# Designing a Nanobody Against a GIY-YIG Domain Protein

The target is a GIY-YIG domain-containing protein from the bacterium Aeromicrobium sp. A1-2; this fold is best known from enzymes that cut DNA. The binder is a nanobody, a single antibody domain that reaches its target mainly through three loops, CDR1, CDR2 and CDR3. Both chains are numbered sequentially from their first residue.

Target sequence: MQVSKRIREWWVYVVELEPEASRRVSAKGVVYVGETSLLSELRFAKHMSGHKAARKVHQYGRHLRPDLAPKSAFLSRENSLKAERRTATRLRNQGYIVFGGQGIPFMVDSATLLASKLTRG

Starting binder sequence: QVQLAETGGGLVQPGGARTLSCAASESISSFRSMGWYRQAPGKPRELVAEITSRGKTFYGDSLKGRFTISRDNAANTVNLQMNNLAPEDTALYYCNAFRFRSDGIWLYWGQGTQVTVSS

A model of the two together, with the target as the first chain:
């Protein structure tokens, strides 16, 4: 058995949204595409891609669509950000209305990391 | 703090079956989705199965038909039934959970449970 050693993984995820999230209409539906990270020692990740984007997902989000996202994590953030953009482009080409998916780096929430370390004591 | 605990791993003969269970420290109904991912040595973690709070399911590309995800509200678990196991299914299997909070999207992961299919 291989033991993971402080490997950070990056995930591209897709969230299905209620149609009301967009003024436009699509037979395929409305989705949000995002990217987040997980350090092997942490048991959770919080995504902070922007307050306005987070509110839209909170207000209109239904659930994950892992069938529409890359099936595997990435070991390189450069590759995950490229994949975020590619996923958004692919879904738009398929007819989805897509929010997010810009492939712009964001920082891991330091408060979340600190809280995790403090609660381990 | 949300905790997810996987059980049911172990050594299995080829062609065998196994059920993994994921228990949550709070009601599984509080999550919009829960699922299973796996990581084989030297590979990134990949989708196995996901189930939404409304019961919709999603599966990894080559796994549909052999694996079944389900919710058990009475036991407060999300379960993965794995059939006809092969050496290539050897991996560390992680439970995950997903929900919205006022400050963003939150993803939770368990520690993982090892499934080893002996050749």

The site on the target mixes strands, helices and loops. Its greasy and aromatic residues include Trp11, Tyr13, Val15, Phe44, Val57, Leu64 and Pro66. Among them sit positive charges, such as Lys46, Arg62, Arg65 and Lys71, and a few acids, such as Glu9.

In the starting model, CDR3 covers much of this surface. Its Phe100 rests against target Val15 and Val57, its Asp103 forms a salt bridge with target Lys46, and its Tyr108 lies on target Phe44. CDR2 sits over target Pro66, and the framework residue Arg45 pairs with target Glu9.

Nothing here is measured: the structures are computed, and each effect is read from how a structure prediction model scores one interface against another. Each trial mutates the best design so far, and a variant replaces that design only if it is predicted to bind better.

## 1. Positions 50 and 98

Is the variant carrying E50N and F98T going to bind the target worse?

Prediction: No, better. Both mutations are carried forward. In CDR2, Asn50 keeps Glu50's place against target Pro66 but drops the negative charge. In CDR3, Thr98 still touches target Leu64, as Phe98 did. Nearby, Phe100 gains target His63 and Ser102 gains target His58, while Arg32 loses a hydrogen bond to the backbone of target Arg62 and Trp109 loses target Trp11. The smaller Thr98 may give its neighbors room, but the two mutations come together, so neither can be credited alone.

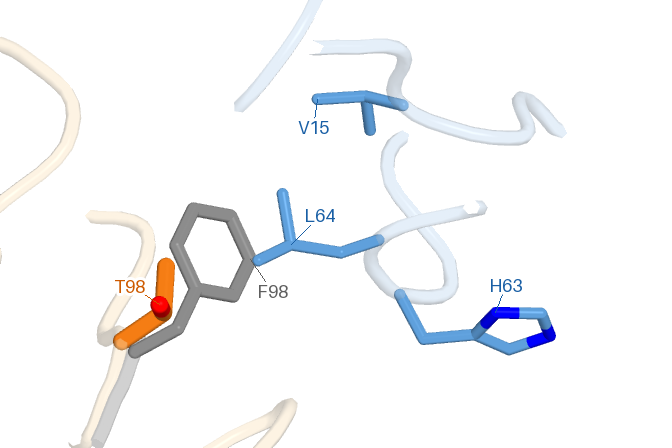
Close-up of F98T, with the old side chain in gray, the new one in orange and target residues Val15, His63 and Leu64 in blue. These views use one predicted model apiece and draw its polar contacts as dashes; the description keeps to bonds found in a majority of the models.

## 2. Positions 98 and 108

Is the predicted binding of the binder to the target lower or higher after T98S and Y108N?

Prediction: Far lower. The best design so far is unchanged. Before the mutations, Thr98 touches target Leu64 and Tyr108 lies on target Phe44, both from CDR3. Afterwards the model cannot settle how the binder sits, so the new contacts can't be read. One likely factor is that Asn108 has no aromatic ring to offer Phe44, though this trial cannot separate that change from T98S.

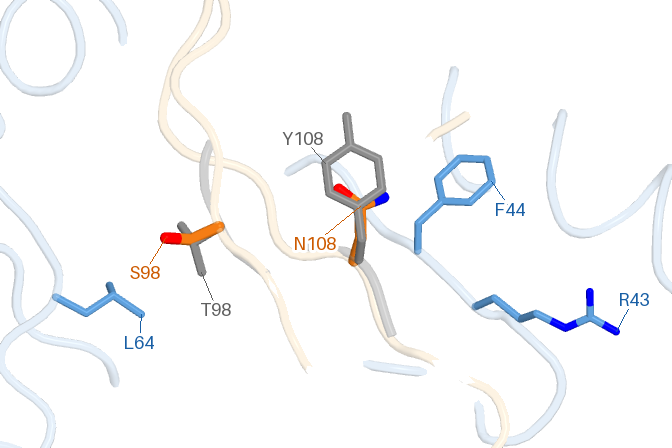
Close-up of T98S and Y108N, the variant laid onto the earlier design's pose, with target residues Arg43, Phe44 and Leu64.

## 3. Position 108 with a positive charge

Does the Y108R variant bind the target more tightly than the best design so far does?

Prediction: No, far less tightly, so Tyr108 stays. Here the mutation stands alone. Tyr108 rests on target Phe44; Arg108 touches target Leu42 instead, and the whole binder shifts. Ser33 loses its hydrogen bond to the backbone of target Leu64, Tyr37 leaves target Trp11, and Pro44 leaves target Ala73. A plausible reason is that a charged, non-aromatic side chain is a poor replacement for a ring beside Phe44.

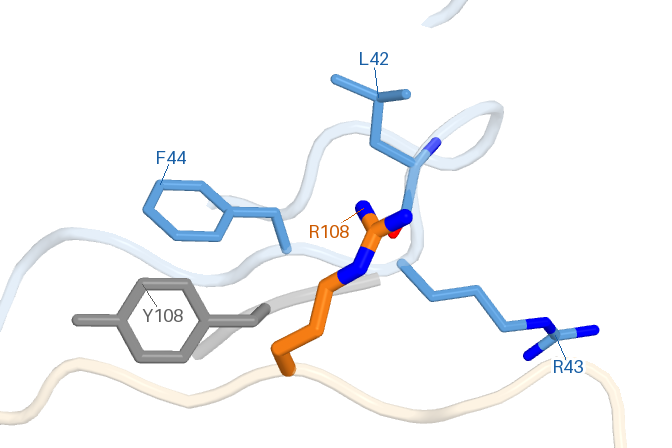
Close-up of Y108R, with target residues Leu42, Arg43 and Phe44.

## 4. Position 100 with a hydroxyl

Is the F100Y variant going to bind the target worse?

Prediction: Yes, far worse, and Phe100 is kept. This CDR3 residue sits among target Val15, Val57, Gly61 and His63. Tyr100 keeps all four contacts and adds a hydrogen bond to the backbone of target Leu64. Over the same change, CDR1 residue Ser33 loses its own hydrogen bond to that backbone. The new bond may simply replace the old one, yet that hardly accounts for so large a drop; the contacts leave most of it unexplained.

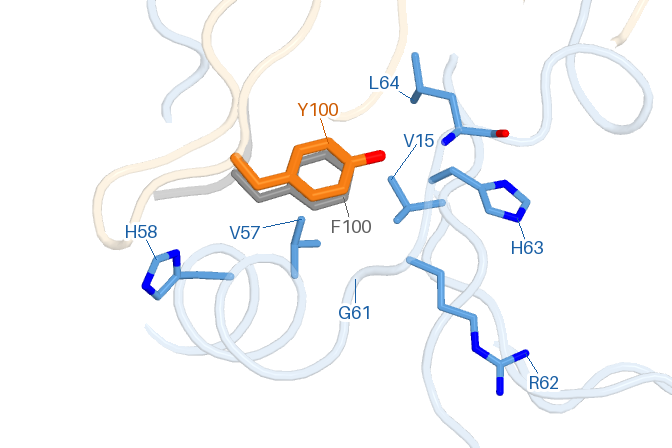
Close-up of F100Y, with target residues Val15, Val57, His58, Gly61, Arg62, His63 and Leu64.

## 5. Position 100 with a larger ring

Is the predicted binding lower or higher after F100W?

Prediction: Far lower. The best design so far stands. Phe100 fits against target Val15, Val57, Gly61 and His63, but with Trp100 the model finds no placement it can trust, so there are no new contacts to compare. Trp is as greasy as Phe is aromatic, so lost character is an unlikely cause; its greater size may be too much for this spot.

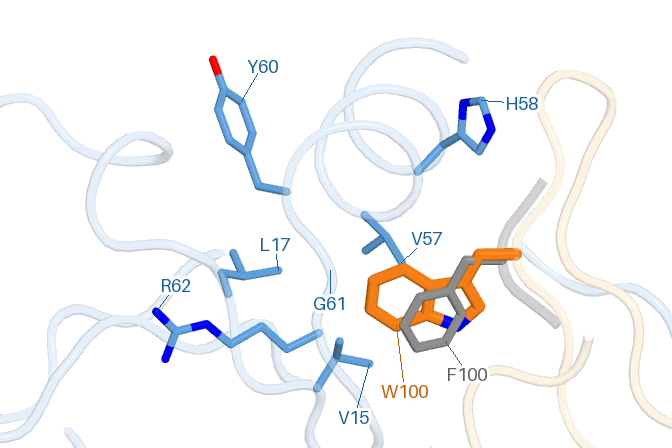
Close-up of F100W, the variant laid onto the earlier design's pose, with target residues Val15, Leu17, Val57, His58, Tyr60, Gly61 and Arg62.

## 6. Position 107

Does the L107W variant bind the target more tightly than the best design so far does?

Prediction: Yes, more tightly, and Trp107 joins the best design so far. In CDR3, Leu107 touches target His47 and makes a backbone-to-backbone hydrogen bond with target Ala45. Trp107 keeps that backbone bond, while its side chain gives up His47 and reaches target Tyr13, Thr36 and Leu64. As this mutation is alone, the gain belongs to it. The likely reason is the larger aromatic surface, which covers more of the target.

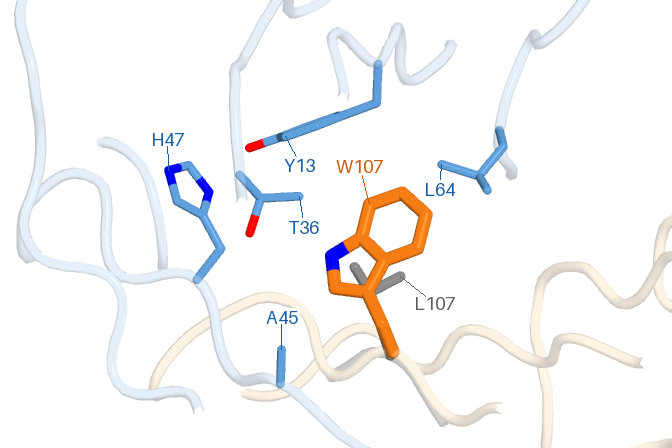
Close-up of L107W, with target residues Tyr13, Thr36, Ala45, His47 and Leu64.

## 7. Position 98 with an aromatic ring

Is the T98F variant going to bind the target worse?

Prediction: Yes, far worse, so Thr98 remains. This puts back the starting residue, but now beside Trp107. Thr98 touches target Leu64; Phe98 has only slight contact with target Val57 and Arg62. Phe100 loses target His63, Trp107 loses target Thr36, and Pro44 loses target Ala73. Phe98 is probably too bulky here now that Trp107 is nearby.

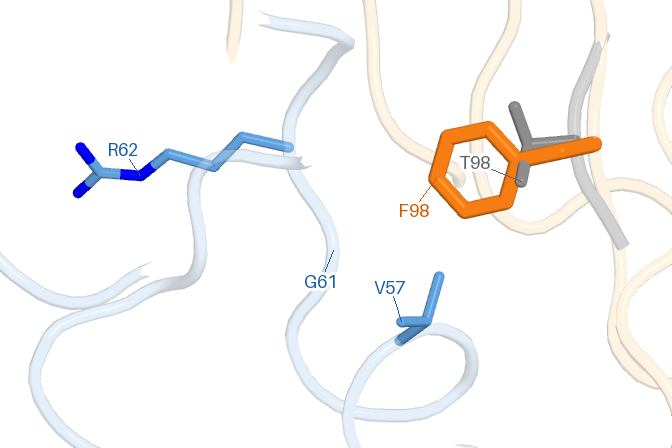
Close-up of T98F, the old binder laid onto the new pose, with target residues Val57, Gly61 and Arg62.

## 8. Position 103 without its charge

Is the predicted binding lower or higher after D103S?

Prediction: Far lower, and Asp103 stays in place. This CDR3 residue forms a salt bridge with target Lys46. Ser103 carries no charge, and in the new model it has no lasting contact with the target, while the binder takes up a different pose. Losing the charge pair is the likeliest reason.

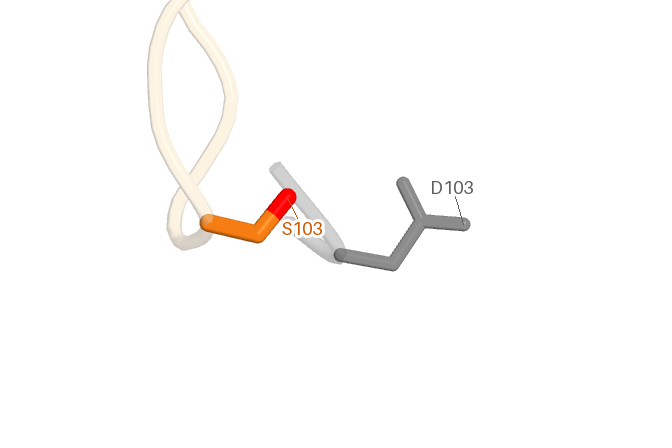
Close-up of D103S, the old binder laid onto the new pose, with no target residue close enough to be drawn.

## 9. Position 100 with a small side chain

Does the F100T variant bind the target more tightly than the best design so far does?

Prediction: No, far less tightly. Phe100 is retained. It fills a place beside target Val15, Val57, Gly61 and His63, and once Thr100 takes over, the model offers no pose reliable enough to read. Thr is smaller, more polar and has no ring, so it probably leaves this greasy spot poorly covered.

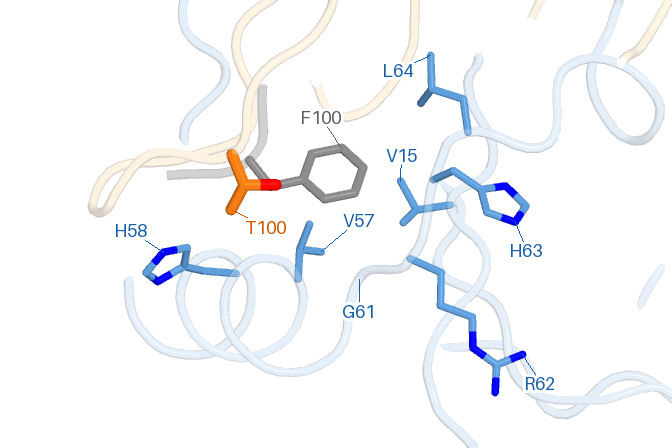
Close-up of F100T, the variant laid onto the earlier design's pose, with target residues Val15, Val57, His58, Gly61, Arg62, His63 and Leu64.

## 10. Positions 59 and 103

Is the variant carrying Y59W and D103R going to bind the target worse?

Prediction: Yes, far worse; neither mutation is kept. Tyr59, in CDR2, has only a marginal contact with target Lys71, whereas Asp103 holds the salt bridge to target Lys46. In the new model, which sits differently, neither Trp59 nor Arg103 keeps hold of the target. Arg103 would bring a positive charge toward a positive Lys46, a likely source of trouble, though the share due to Y59W is unknown.

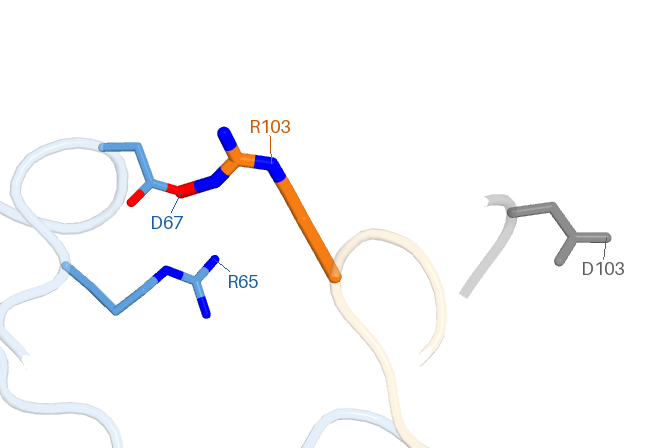
Close-up of D103R, the old binder laid onto the new pose, with target residues Arg65 and Asp67.

## 11. Positions 98 and 100

Is the predicted binding lower or higher after T98F and F100T?

Prediction: Far lower. The best design so far is untouched. The pair moves the large ring from position 100 to position 98, giving up Phe100's contacts with target Val15, Val57, Gly61 and His63. No trustworthy pose results. Each mutation is also predicted to do great harm alone, and a ring at 98 evidently does not make up for the one missing at 100.

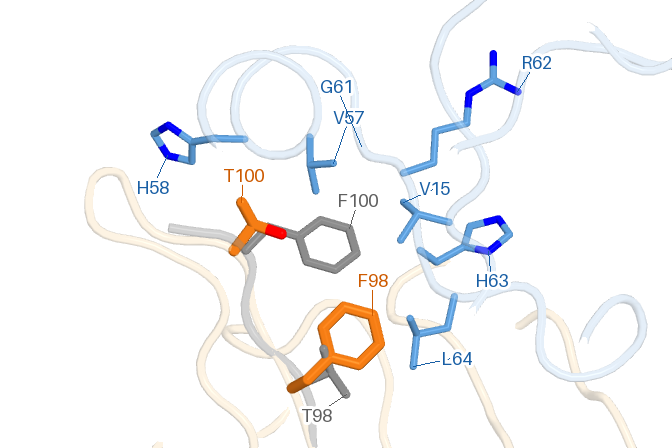
Close-up of F100T and T98F, the variant laid onto the earlier design's pose, with target residues Val15, Val57, His58, Gly61, Arg62, His63 and Leu64.

## 12. Positions 100 and 106

Does the variant carrying F100W and W106I bind the target more tightly than the best design so far does?

Prediction: No, far less tightly, and both original residues stay. Trp106, in CDR3, lies against target Phe44 and Lys46; Ile106 holds no stable contact. Trp100 ends up on target Pro19 and Arg62, in a different pose. F100W is already harmful alone, probably through its size, so the effect of W106I remains open.

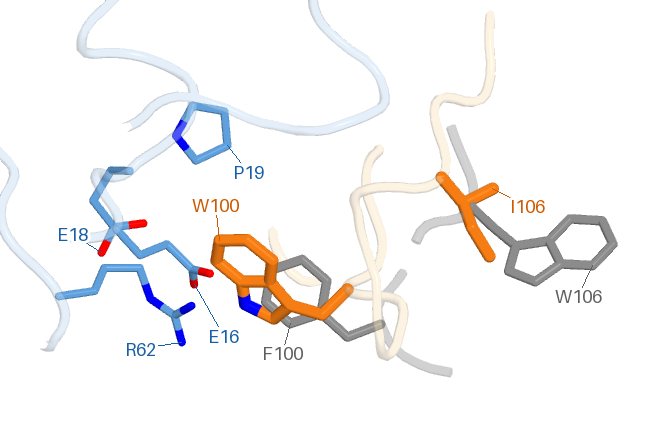
Close-up of F100W and W106I, the old binder laid onto the new pose, with target residues Glu16, Glu18, Pro19 and Arg62.

## 13. Positions 56 and 98

Is the variant carrying K56T and T98L going to bind the target worse?

Prediction: Yes, far worse, so Lys56 and Thr98 are kept. Lys56, in CDR2, sits near target Arg65, a like charge, so removing it might look helpful; Thr56 makes no lasting contact. Leu98 still touches target Leu64, but the pose shifts, Ser33 loses both its contact and its hydrogen bond at Leu64, and Pro44 loses target Ala73. The contacts do not show which mutation is responsible.

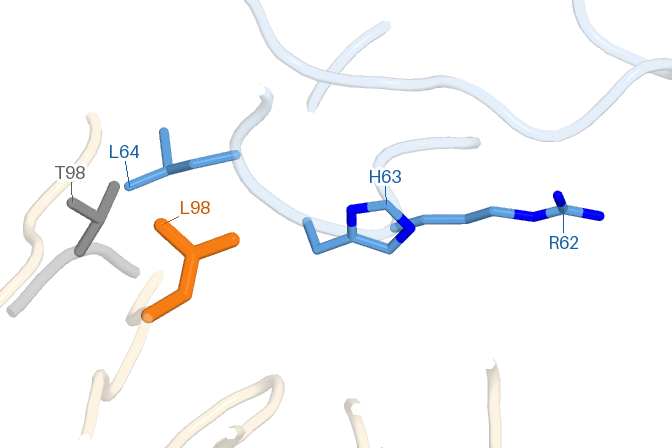
Close-up of T98L, with target residues Arg62, His63 and Leu64.

## 14. Positions 58 and 105

Is the predicted binding lower or higher after F58N and I105S?

Prediction: Far lower. The best design so far holds. Phe58, in CDR2, covers target His63, Arg65, Pro66 and Asp67. Ile105, in CDR3, touches target Tyr13 and Val57 and makes a backbone-to-backbone hydrogen bond with target His47. With Asn58 and Ser105 the model gives no dependable pose. Both mutations swap a greasy side chain for a small polar one, which probably weakens the contact, but their effects can't be told apart.

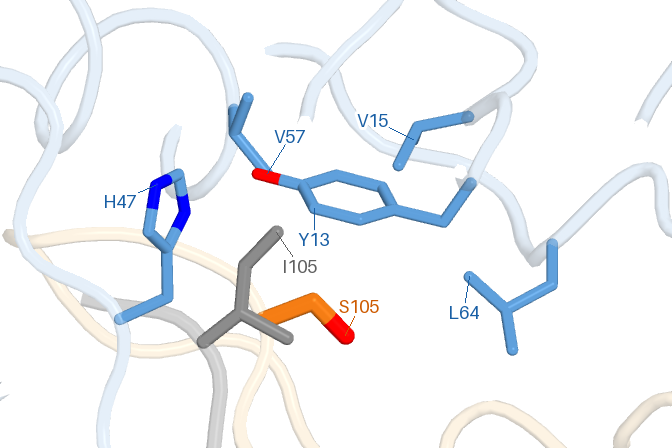
Close-up of I105S, the variant laid onto the earlier design's pose, with target residues Tyr13, Val15, His47, Val57 and Leu64.

## 15. Position 104

Does the G104P variant bind the target more tightly than the best design so far does?

Prediction: No, far less tightly, so Gly104 remains. This CDR3 glycine only grazes target His47 and Ala54, so little direct contact is at stake. With Pro104, the model reaches no firm pose. Gly is the most flexible residue and Pro the most rigid, so the loop may no longer take the shape its neighbors need.

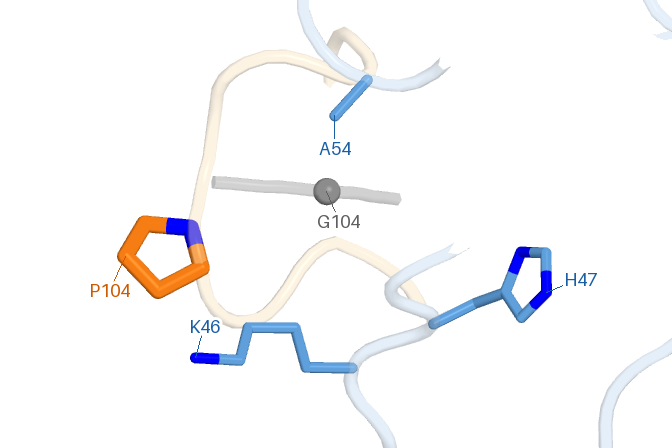
Close-up of G104P, the variant laid onto the earlier design's pose, with target residues Lys46, His47 and Ala54.

## 16. Position 102

Is the S102A variant going to bind the target worse?

Prediction: No, about equally. With no clear gain, Ser102 stays. Ser102 touches target His58 from CDR3, and Ala102 does the same; Trp107 also picks up target Ala45. The serine hydroxyl therefore seems to matter little here.

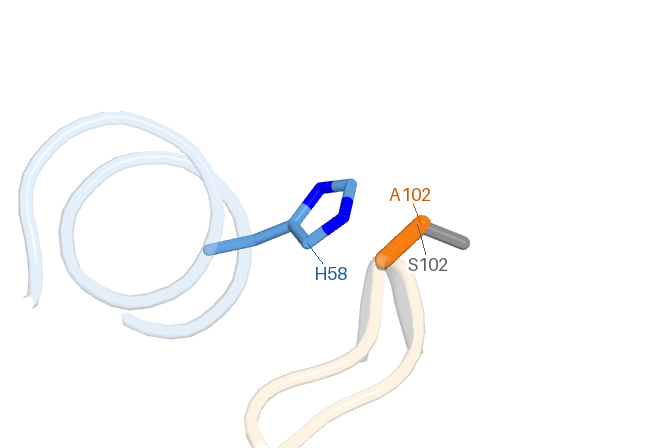
Close-up of S102A, with target residue His58.

## The final design

The best design overall is the start plus E50N, F98T and L107W. It is predicted to bind far better than the start, and its modelled interface is confident. Whether it binds in reality is unknown.

Final binder sequence: QVQLAETGGGLVQPGGARTLSCAASESISSFRSMGWYRQAPGKPRELVANITSRGKTFYGDSLKGRFTISRDNAANTVNLQMNNLAPEDTALYYCNATRFRSDGIWWYWGQGTQVTVSS

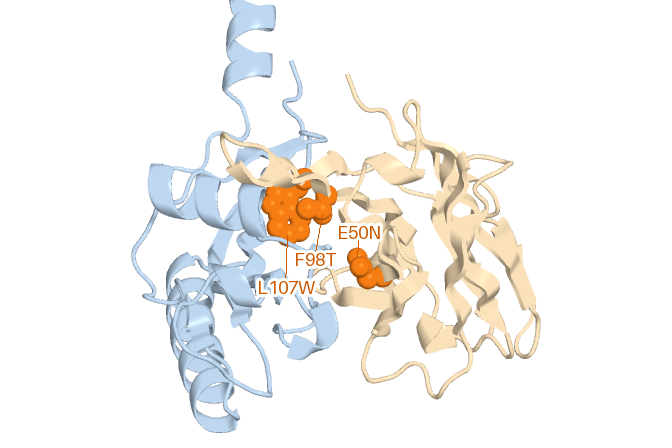
The whole final complex, with the target in pale blue, the binder in pale orange and the side chains that differ from the start as orange spheres.

## What this target wants from a binder

The predictions favor a CDR3 that carries most of the interface. Position 100 wants Phe, against target Val15, Val57, Gly61 and His63: Tyr, Trp and Thr are each predicted to be far worse alone. Position 107 favors Trp, which spreads over target Tyr13, Thr36 and Leu64. Position 108 favors Tyr on target Phe44, and Arg there is strongly disfavored.

Position 103 favors a negative charge facing target Lys46; an uncharged Ser is predicted to cost a great deal, and Arg fares no better in its paired trial. Position 104 favors Gly over rigid Pro. Position 102 accepts Ser or Ala.

Position 98 favors Thr once Trp107 is present. Phe alone is predicted to be far worse there, while Ser and Leu are tried only alongside other mutations, so the case against them is weaker. Asn50 is part of the first gain, but its own share is unknown.

Phe58 and Ile105 probably matter as greasy contacts, though they are tested only together. Trp106 lies on target Phe44 and Lys46, but its own worth is not isolated. The framework's Arg45, paired with target Glu9, and Leu47, on target Pro66 and Lys71, look useful in the model and are never tested.

In short, the predictions favor keeping Phe100, Asp103, Gly104 and Tyr108, adding Trp107 with Thr98 beside it, and avoiding resized or more polar side chains at position 100, a lost or reversed charge at 103, and a rigid residue at 104.